Engineer: The target is a halobacterial output domain-containing protein from Tumebacillus, possibly just one domain of it. The site is mostly helical, mixing hydrophobic and acidic side chains, and the binder is an antibody Fv.

Target sequence: MTDTNNSHLDPLLEEEPIDDIDLLLLSWAQMAAIEMIVADEEAMEAKTDLVALLMTDYDVTDITLIERTYEHYEISFRQGGEVKTVRFDTSEVESIYDL

Starting design: VH: EVQLVESGGGLVQPGGSLRLSCAASGFTLSDFEMNWVRQAPGKGLEWVGEILKRSDGGTTHYAESVKGRFTISRDDSKNSLYLQMNSLKTEDTAVYYCARDYHFYYGGVPLFYYLDPWGQGTTVTVSS VL: DIVMTQTPLSLSVTPGQPASISCKSSQSLVQNKGLSNLNWVLQKPGQSPQRLIYETRIRTSGVPDRFSGSGSGTDFTLKISRVEAEDVGVYYCMQLLGGITFGQGTKLEIK

Backbone model:
């Protein structure tokens, strides 16, 4: 049995704080999700602005959506010479469609 | 790295004028809203005014306490923000900070904002 | 103007103990689903203000995870789970939704 880190045993969980890089990458993923549905110049410009901000303020480059499933979006990026990944719930990313 | 540096503070008499500068490095100043915030000695933070990004028309807005006396401008060729202060009062004595304002919108709805970075501040003293 | 009210205005805390700061706004700061425009700024002694937390709970990169923000609408809280000497300074809440307004500040000291 391979349990990949899905823990139901978090003892008592209030809403967790999240880092600003994660919010910026979530926002990037939301714009990318819009672009999968429709050519949207606002989403494209917003995504470009987020990429510039992530590079300028956080030394983040090479942002790539590497996997999209019914459960998650997986984003890879480079920071300080390291390749990193982050996952977001598909429902959280695609909630942008309700706007 | 991104940085804001204020200058031009000093001692001035009531009724006098002073011009503050805020030099930006590591980013293009006209792509962002910019703000002036001040802090009187021993007091909290008070917003002074803003200038919108160039793509939004570069419009300025001011706190009532300074409206008509202070003017915000920028010079894109120098990547710098300015605060022209006229008809100064003793109540204007403060450390003055510039701060970059980032707004993220989609579909006309603000999704998040933040105010970062802040400059180191420059001190204005209005005294007889 | 949206009025921001902080309590307490001063805290004296033994190192290693928790601290909690409350901020109330005169109007709702809700701007989208799940986020409210409530921000926390720290001014350490002799320094300029620095962004700590924005949108109620988003930590600025480099801020230790012992800092957390919570709340919604008009009632917000900043918590420090274990206060350290480097946390000394004045904490301001602020909002950017209708102009920019700040709370009065909360001075945190080590006793």
């Amino acid at each position: 049995m391979t349990d990949t880190n899905n823990s139901h045993l978090d003892p008592l969980l209030e809403e967790e704080p999240i880092d600003d890089i994660d919010l910026l990458l979530l926002s990037w993923a939301q714009m990318a999700a819009i672009e999968m549905i429709v050519a949207d110049e606002e989403a494209m410009e917003a995504k470009t602005d987020l990429v510039a901000l992530l590079m300028t303020d956080y030394d983040v480059t090479d942002i790539t959506l590497i996997e999209r499933t019914y459960e998650h979006y997986e984003i890879s990026f480079r920071q300080g010479g390291e390749v990193k990944t982050v996952r977001f719930d598909t429902s959280e990313v695609e909630s942008i469609y309700d706007l | 790295e991104v940085q804001l540096v204020e200058s031009g503070g000093g001692l001035v008499q009531p009724g006098g004028s002073l011009r503050l500068s805020c030099a930006a490095s590591g980013f293009t100043l006209s792509d962002f809203e910019m703000n002036w915030v001040r802090q009187a000695p021993g007091k909290g933070l008070e917003w002074v005014g803003e200038i919108l990004k160039r793509s939004d028309g570069g419009t300025t807005h001011y706190a009532e306490s300074v409206k008509g006396r202070f003017t915000i401008s920028r010079d894109d060729s120098k990547n710098s923000l300015y605060l022209q202060m006229n008809s100064l009062k003793t109540e204007d004595t403060a450390v003055y900070y510039c701060a970059r304002d980032y707004h993220f919108y989609y579909g006309g709805v603000p999704l998040f904002y933040y105010l970062d970075p802040w400059g180191q501040g420059t001190t204005v003293t209005v005294s007889s | 103007d949206i009025v921001m009210t902080q309590t307490p205005l001063s805290l004296s805390v033994t190192p290693g103990q928790p601290a909690s700061i409350s901020c109330k706004s005169s109007q709702s700061l809700v701007q989208n689903k799940g986020l409210s425009n409530l921000n926390w700024v720290l001014q350490k002694p002799g320094q300029s203000p620095q962004r700590l937390i924005y949108e109620t709970r988003i930590r600025t990169s480099g801020v230790p995870d012992r800092f957390s923000g919570s709340g919604s609408g008009t009632d917000f809280t900043l918590k420090i789970s274990r206060v350290e000497a480097e946390d000394v300074g004045v904490y301001y809440c602020m909002q950017l939704l209708g102009g920019i307004t700040f709370g009065q500040g909360t001075k945190l000291e080590i006793k």

Analyst: The structures and outcomes here are all computed predictions, with no experimental measurements behind them. Numbering runs sequentially along each chain. In the starting model, heavy-chain CDR-H3 lies across the target's helices, while light-chain CDR-L2 follows the target from Glu15 to Leu23. Each design is compared with its parent, the best design so far.

Engineer: Would light-chain I58N make the binder better?

Analyst: Probably not; it looks worse. Light-chain Ile58 rests against target Ile18, Asp20 and Leu23. Asparagine loses the Asp20 contact, and neighbouring light-chain Arg59 loses its backbone hydrogen bonds to the target, suggesting that isoleucine helps seat the loop.

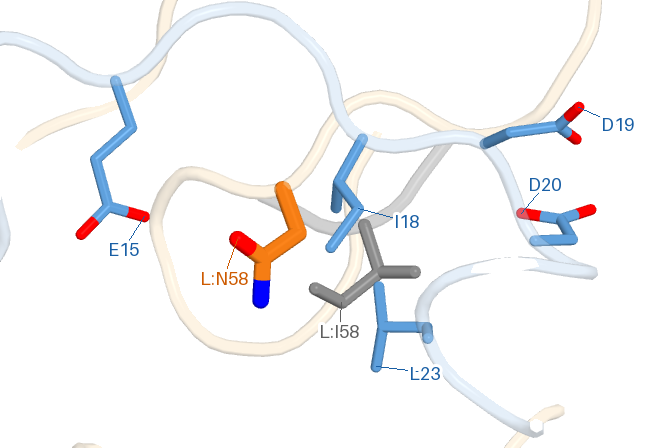
Light-chain I58N near target Ile18, Asp20 and Leu23, with the old side chain gray, the new one orange and target residues blue. These views use one predicted model apiece and draw its polar contacts as dashes; some don't hold up in repeat predictions, and the text doesn't count them.

Engineer: Do heavy-chain Y102N, F112W and Y114D improve binding?

Analyst: No, predicted binding is far worse, and the binder cannot be placed reliably. In the parent, heavy-chain Tyr102 meets target Leu53, heavy-chain Phe112 covers target Leu23 and Leu24, and heavy-chain Tyr114 grazes target Asp57. Disrupted packing and charge repulsion are both plausible causes.

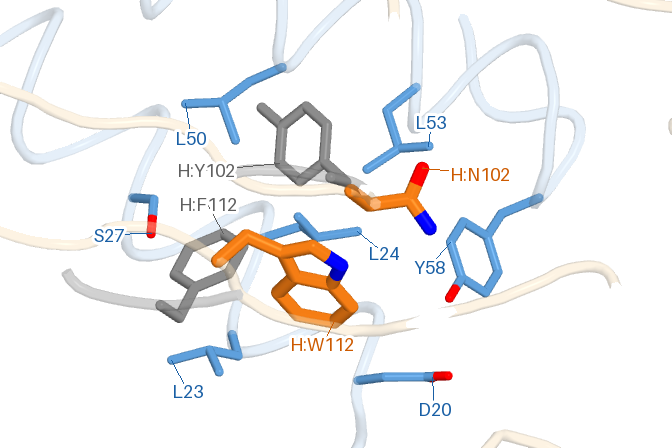
Heavy-chain F112W and Y102N with target Leu23, Leu24 and Leu53.

Engineer: Does binding survive heavy-chain Y102M intact?

Analyst: No, it is predicted to weaken. Methionine still meets target Leu53, and heavy-chain Phe112 even gains target Leu50, so the contacts don't explain the decline.

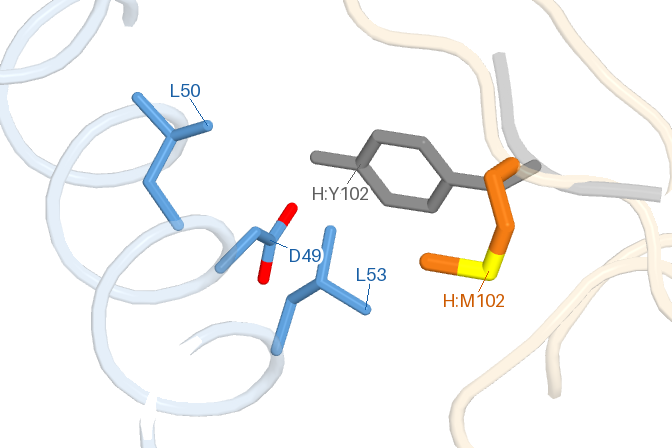
Heavy-chain Y102M beside target Asp49, Leu50 and Leu53.

Engineer: Do heavy-chain Y106K, G108N and F112Y favour or disfavour binding?

Analyst: They strongly disfavour it in the model, leaving no dependable pose. The parent's heavy-chain Tyr106 spans a broad target patch including Met31, Ile34 and Ile96, and hydrogen-bonds to target Asp40. Lysine may replace that ring poorly, though the other mutations could also contribute.

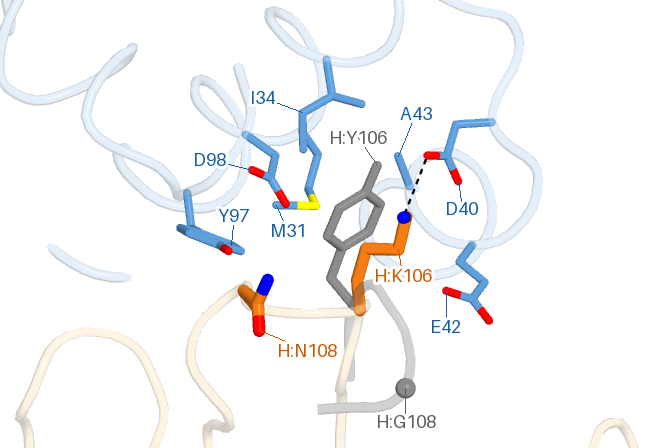
Heavy-chain Y106K and G108N with target Met31, Ile34, Asp40 and Glu42.

Engineer: Heavy-chain Y114F with light-chain Y54L and I58V: keep or toss?

Analyst: Toss; predicted binding worsens. Light-chain Val58 retains isoleucine's contacts and adds target Asp19. However, light-chain Leu54 only brushes target Asp20, where tyrosine lies against both Asp20 and Leu23, and heavy-chain Phe114 makes no lasting contact. No single mutation can be blamed.

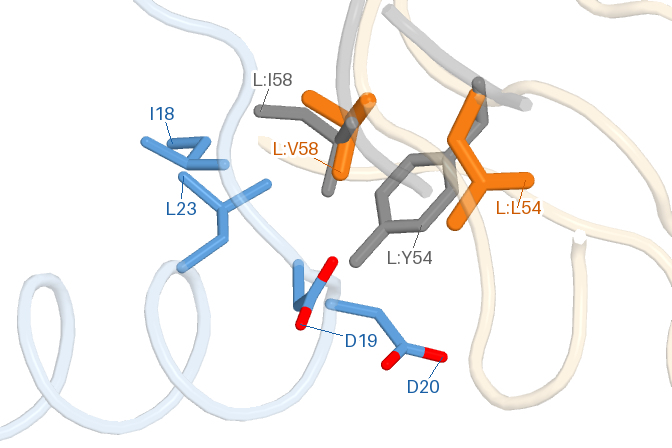
Light-chain I58V and Y54L near target Ile18, Asp19, Asp20 and Leu23.

Engineer: Would light-chain I58L make the binder better?

Analyst: Probably not; it looks worse. Leucine keeps target Ile18 and Leu23 but loses Asp20. It matches isoleucine in size and branches farther from the backbone, so shape appears to matter here.

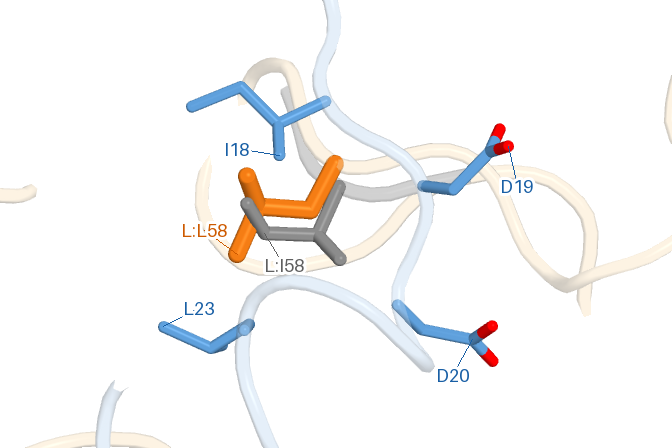
Light-chain I58L beside target Ile18, Asp20 and Leu23.

Engineer: Does heavy-chain R100G with light-chain T60Y and S61T improve binding?

Analyst: No, the prediction is far worse, with the binder's placement uncertain. Glycine cannot form heavy-chain Arg100's salt bridge to target Asp57. The other mutations add bulk near target Asp20, which hydrogen-bonds to the backbone of light-chain Ser61 in the parent. Either region could be responsible.

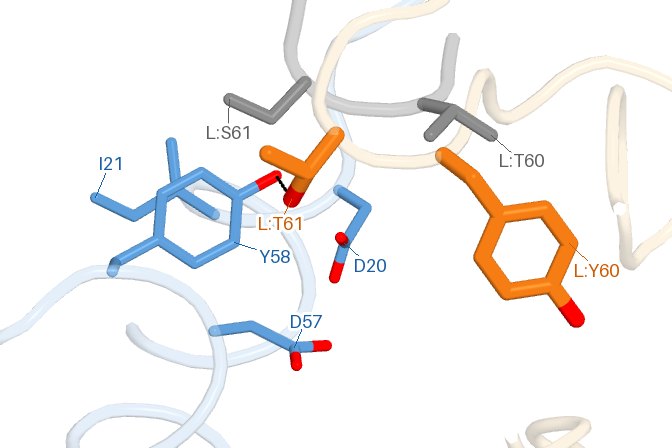
Light-chain S61T and T60Y with target Asp20, Ile21 and Tyr58.

Engineer: Does binding survive heavy-chain Y102L intact?

Analyst: No, it weakens in the model. Leucine retains target Leu53, but the pose shifts. Heavy-chain Phe104 trades target Ser27 and Met31 for Asp49, and heavy-chain Val2 loses target Asp57. The cost may come from this wider rearrangement.

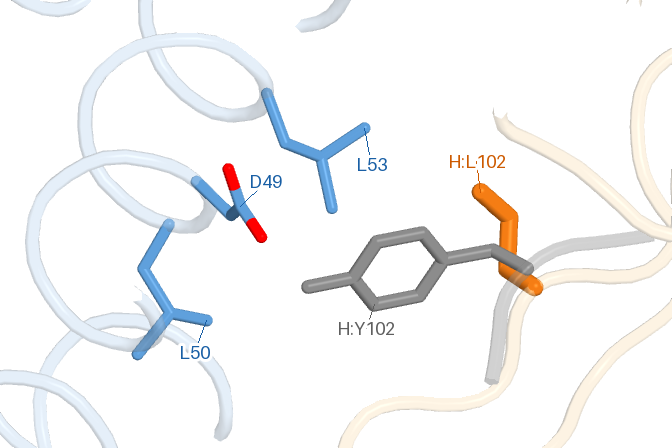
Heavy-chain Y102L near target Asp49, Leu50 and Leu53.

Engineer: Do heavy-chain F27Y and G108L with light-chain R59T favour or disfavour binding?

Analyst: Neither; predicted binding is about the same, so the parent stays. Light-chain Thr59 loses target Pro17 but keeps the hydrogen bonds to Ile18 and Asp20, which use only backbone atoms. The two new heavy-chain side chains make little or no contact, and heavy-chain Gly107 loses its hydrogen bond to target Glu42 without an evident net cost.

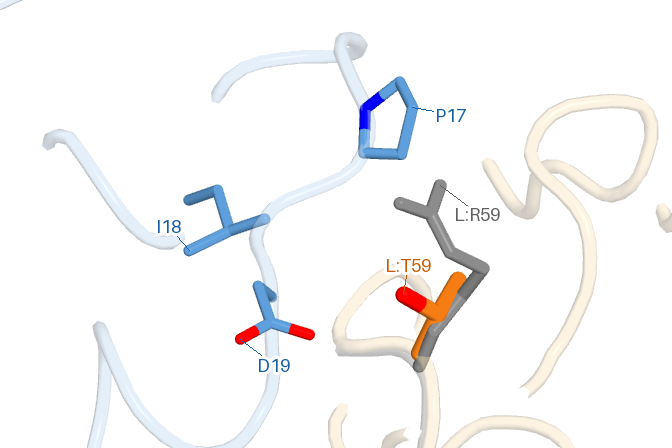
Light-chain R59T beside target Pro17, Ile18 and Asp19.

Engineer: Light-chain I58F: keep or toss?

Analyst: Toss; computed binding worsens. Like asparagine and leucine, phenylalanine reaches target Ile18 and Leu23 but misses Asp20. A new hydrogen bond from light-chain Tyr54 to that aspartate's backbone apparently doesn't compensate.

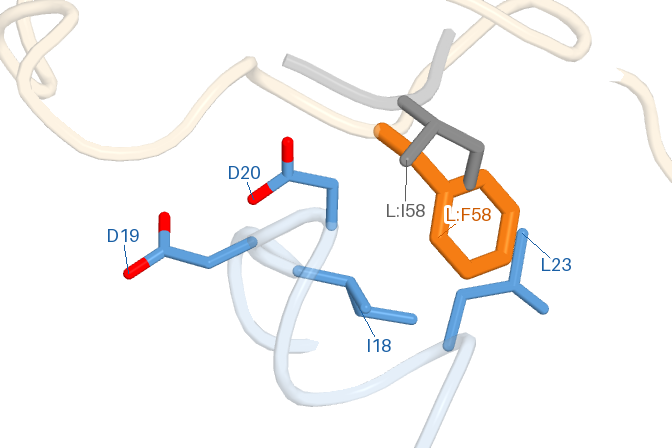
Light-chain I58F with target Ile18, Asp20 and Leu23.

Engineer: Would heavy-chain F104N, G108Y and L111A make the binder better?

Analyst: Probably not; it looks far worse, and no trustworthy pose emerges. The parent's heavy-chain Phe104 sits among target Ser27, Met31, Ala46 and Leu50, a largely nonpolar patch that likely suits asparagine poorly. The other two positions contact the target only lightly, but changing them could reshape the loop.

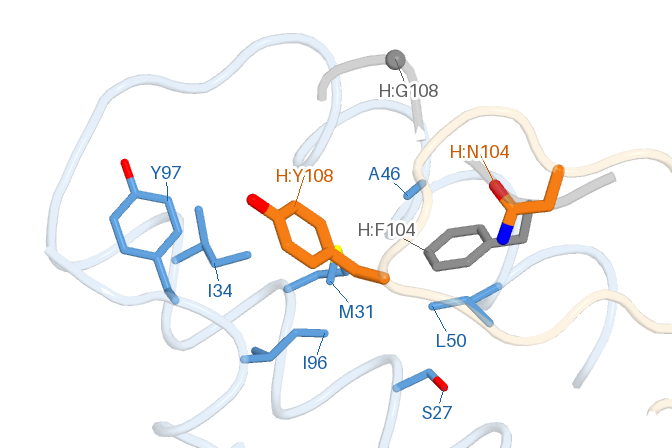
Heavy-chain F104N and G108Y near target Ser27, Met31, Ala46 and Leu50.

Engineer: Does heavy-chain R100H improve binding?

Analyst: No, it makes predicted binding far worse and leaves the pose unresolved. This mutation isolates the arginine that pairs with target Asp57. Histidine is shorter and mostly uncharged, so it probably cannot sustain that salt bridge. Heavy-chain Asp116 also lies near target Asp57, and arginine may offset their repulsion.

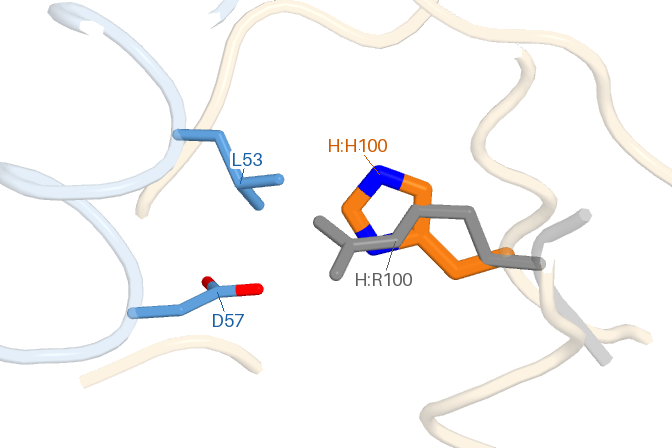
Heavy-chain R100H beside target Leu53 and Asp57.

Engineer: Does binding survive heavy-chain F104P and Y114V with light-chain K33L?

Analyst: No, it is expected to weaken sharply, and the new contacts cannot be read reliably. Proline removes heavy-chain Phe104's ring from the target helices and constrains the backbone. That is a plausible cause, since heavy-chain Tyr114 and light-chain Lys33 make little or no contact in the parent, but the effects aren't separated.

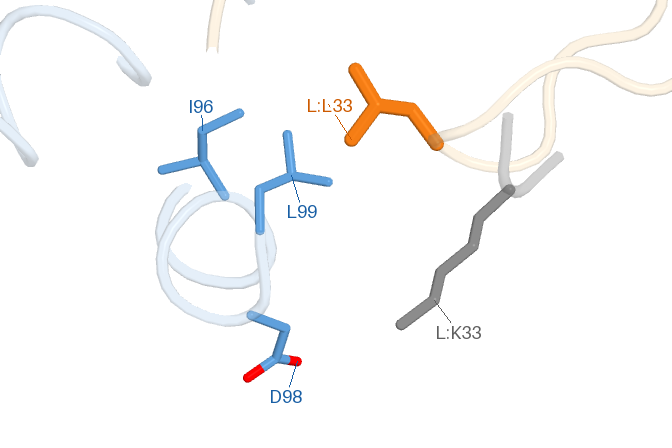
Light-chain K33L with target Ile96, Asp98 and Leu99.

Engineer: Do heavy-chain Y102V and Y106D with light-chain T60N favour or disfavour binding?

Analyst: They heavily disfavour predicted binding, with no convincing pose. In the parent's arrangement, heavy-chain Asp106 would replace a well-packed ring with a negative charge near target Asp40 and Glu42. That could mask whatever valine does at target Leu53, or asparagine near target Asp20.

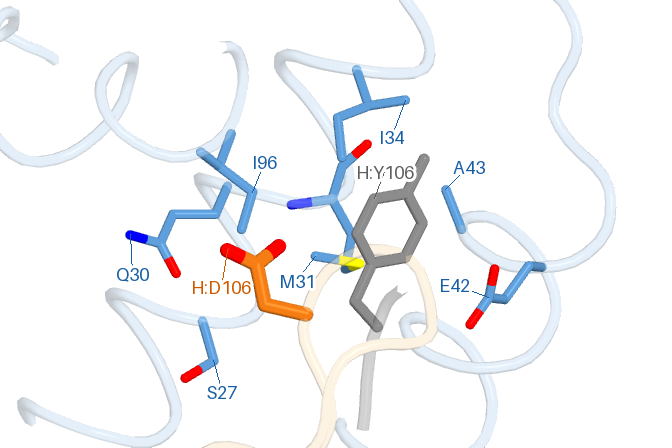
Heavy-chain Y106D laid onto the parent's pose, with target Met31, Ile34, Glu42 and Ile96.

Engineer: Light-chain R57S: keep or toss?

Analyst: Toss; modelled binding worsens. Light-chain Arg57 forms a salt bridge with target Glu15 and a hydrogen bond to the backbone of target Glu16. Serine loses both and just skims target Ile18, suggesting that this acidic loop rewards reach and positive charge.

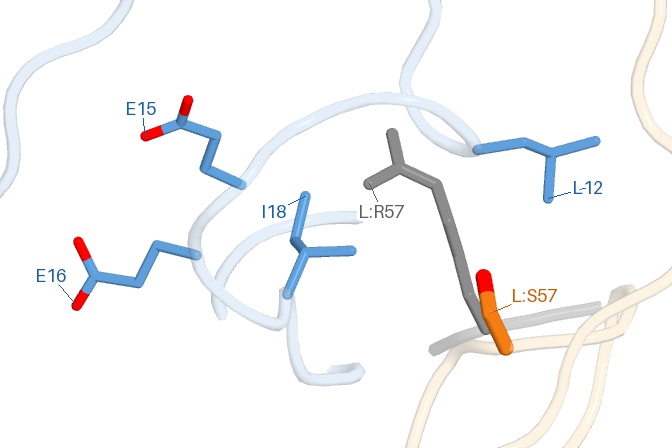
Light-chain R57S near target Glu15, Glu16 and Ile18.

Engineer: Would heavy-chain Y102I make the binder better?

Analyst: Probably, yes; predicted binding improves, and this design becomes the parent. Isoleucine keeps target Leu53. Heavy-chain Phe104 trades target Ser27, Met31 and Ala46 for Asp49 and Leu53, while heavy-chain Phe112 gains target Leu50. Methionine and leucine each produce some of these changes yet fare worse, so the contacts don't fully explain the gain. Isoleucine's particular shape may fit better.

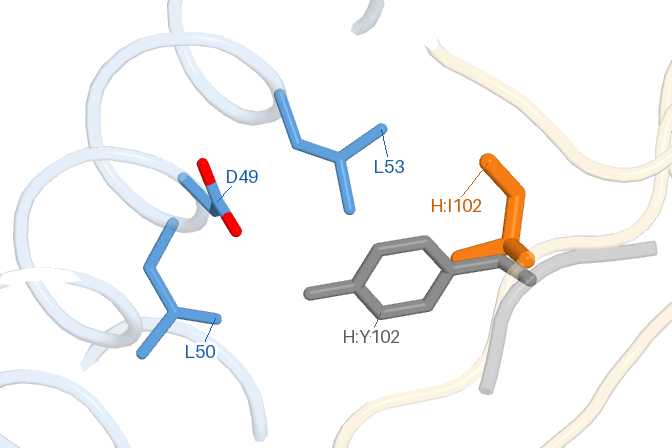
Heavy-chain Y102I beside target Asp49, Leu50 and Leu53.

Engineer: Do heavy-chain D31R and Y105S with light-chain K33L improve binding?

Analyst: Yes, in the prediction, and all three carry forward. Light-chain Leu33 settles against target Leu99, which lysine only grazes. Heavy-chain Arg31 makes slight contact with target Asp49, replacing a negative charge with a complementary one. Heavy-chain Ser105 still brushes target Glu42 but no longer Ala46. Packing and charge may both help, though no mutation earns the credit alone.

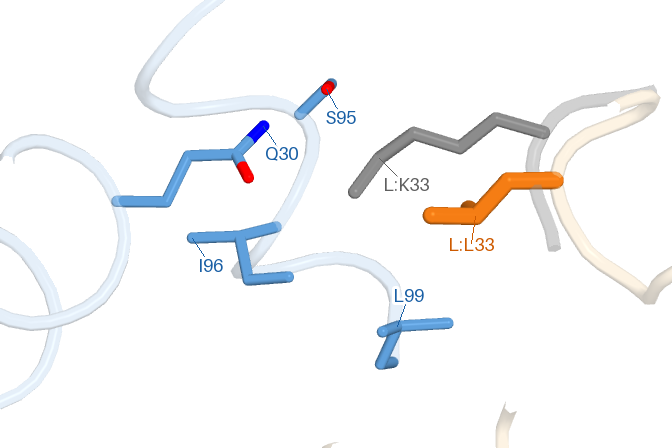
Light-chain K33L near target Ser95, Ile96 and Leu99.

Engineer: Which design is best overall?

Analyst: The one carrying heavy-chain D31R, Y102I and Y105S with light-chain K33L. Its predicted binding is far better than the starting design's, with moderate confidence in the modelled interface.

Final design: VH: EVQLVESGGGLVQPGGSLRLSCAASGFTLSRFEMNWVRQAPGKGLEWVGEILKRSDGGTTHYAESVKGRFTISRDDSKNSLYLQMNSLKTEDTAVYYCARDIHFSYGGVPLFYYLDPWGQGTTVTVSS VL: DIVMTQTPLSLSVTPGQPASISCKSSQSLVQNLGLSNLNWVLQKPGQSPQRLIYETRIRTSGVPDRFSGSGSGTDFTLKISRVEAEDVGVYYCMQLLGGITFGQGTKLEIK

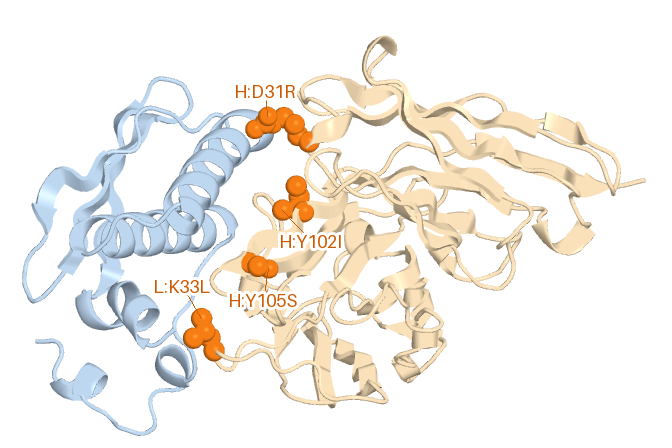
The whole final complex, with the target pale blue, the binder pale orange and side chains that differ from the start as orange spheres.

Engineer: What does this target want from a binder?

Analyst: The predictions favour positive charges facing its acidic residues. Heavy-chain Arg100 at target Asp57 has the strongest support, followed by light-chain Arg57 at target Glu15. Light-chain Arg51 also pairs with target Asp20, though no mutation tests it.

They also favour closely fitted hydrophobic side chains: isoleucine at heavy-chain 102 against target Leu53, and at light-chain 58 against target Ile18, Asp20 and Leu23, beside the backbone hydrogen bonds of CDR-L2. Heavy-chain Phe104, Tyr106 and Phe112 cover the helices with aromatic rings, and light-chain Leu33 extends the packing to target Leu99, although the evidence for these four comes from combined mutations.

The predictions argue against shortening the salt-bridging arginines, and more tentatively against putting small polar or charged residues in place of those rings. Nor should similar hydrophobic residues be treated as interchangeable: at both isoleucine positions, even leucine is predicted to bind less well.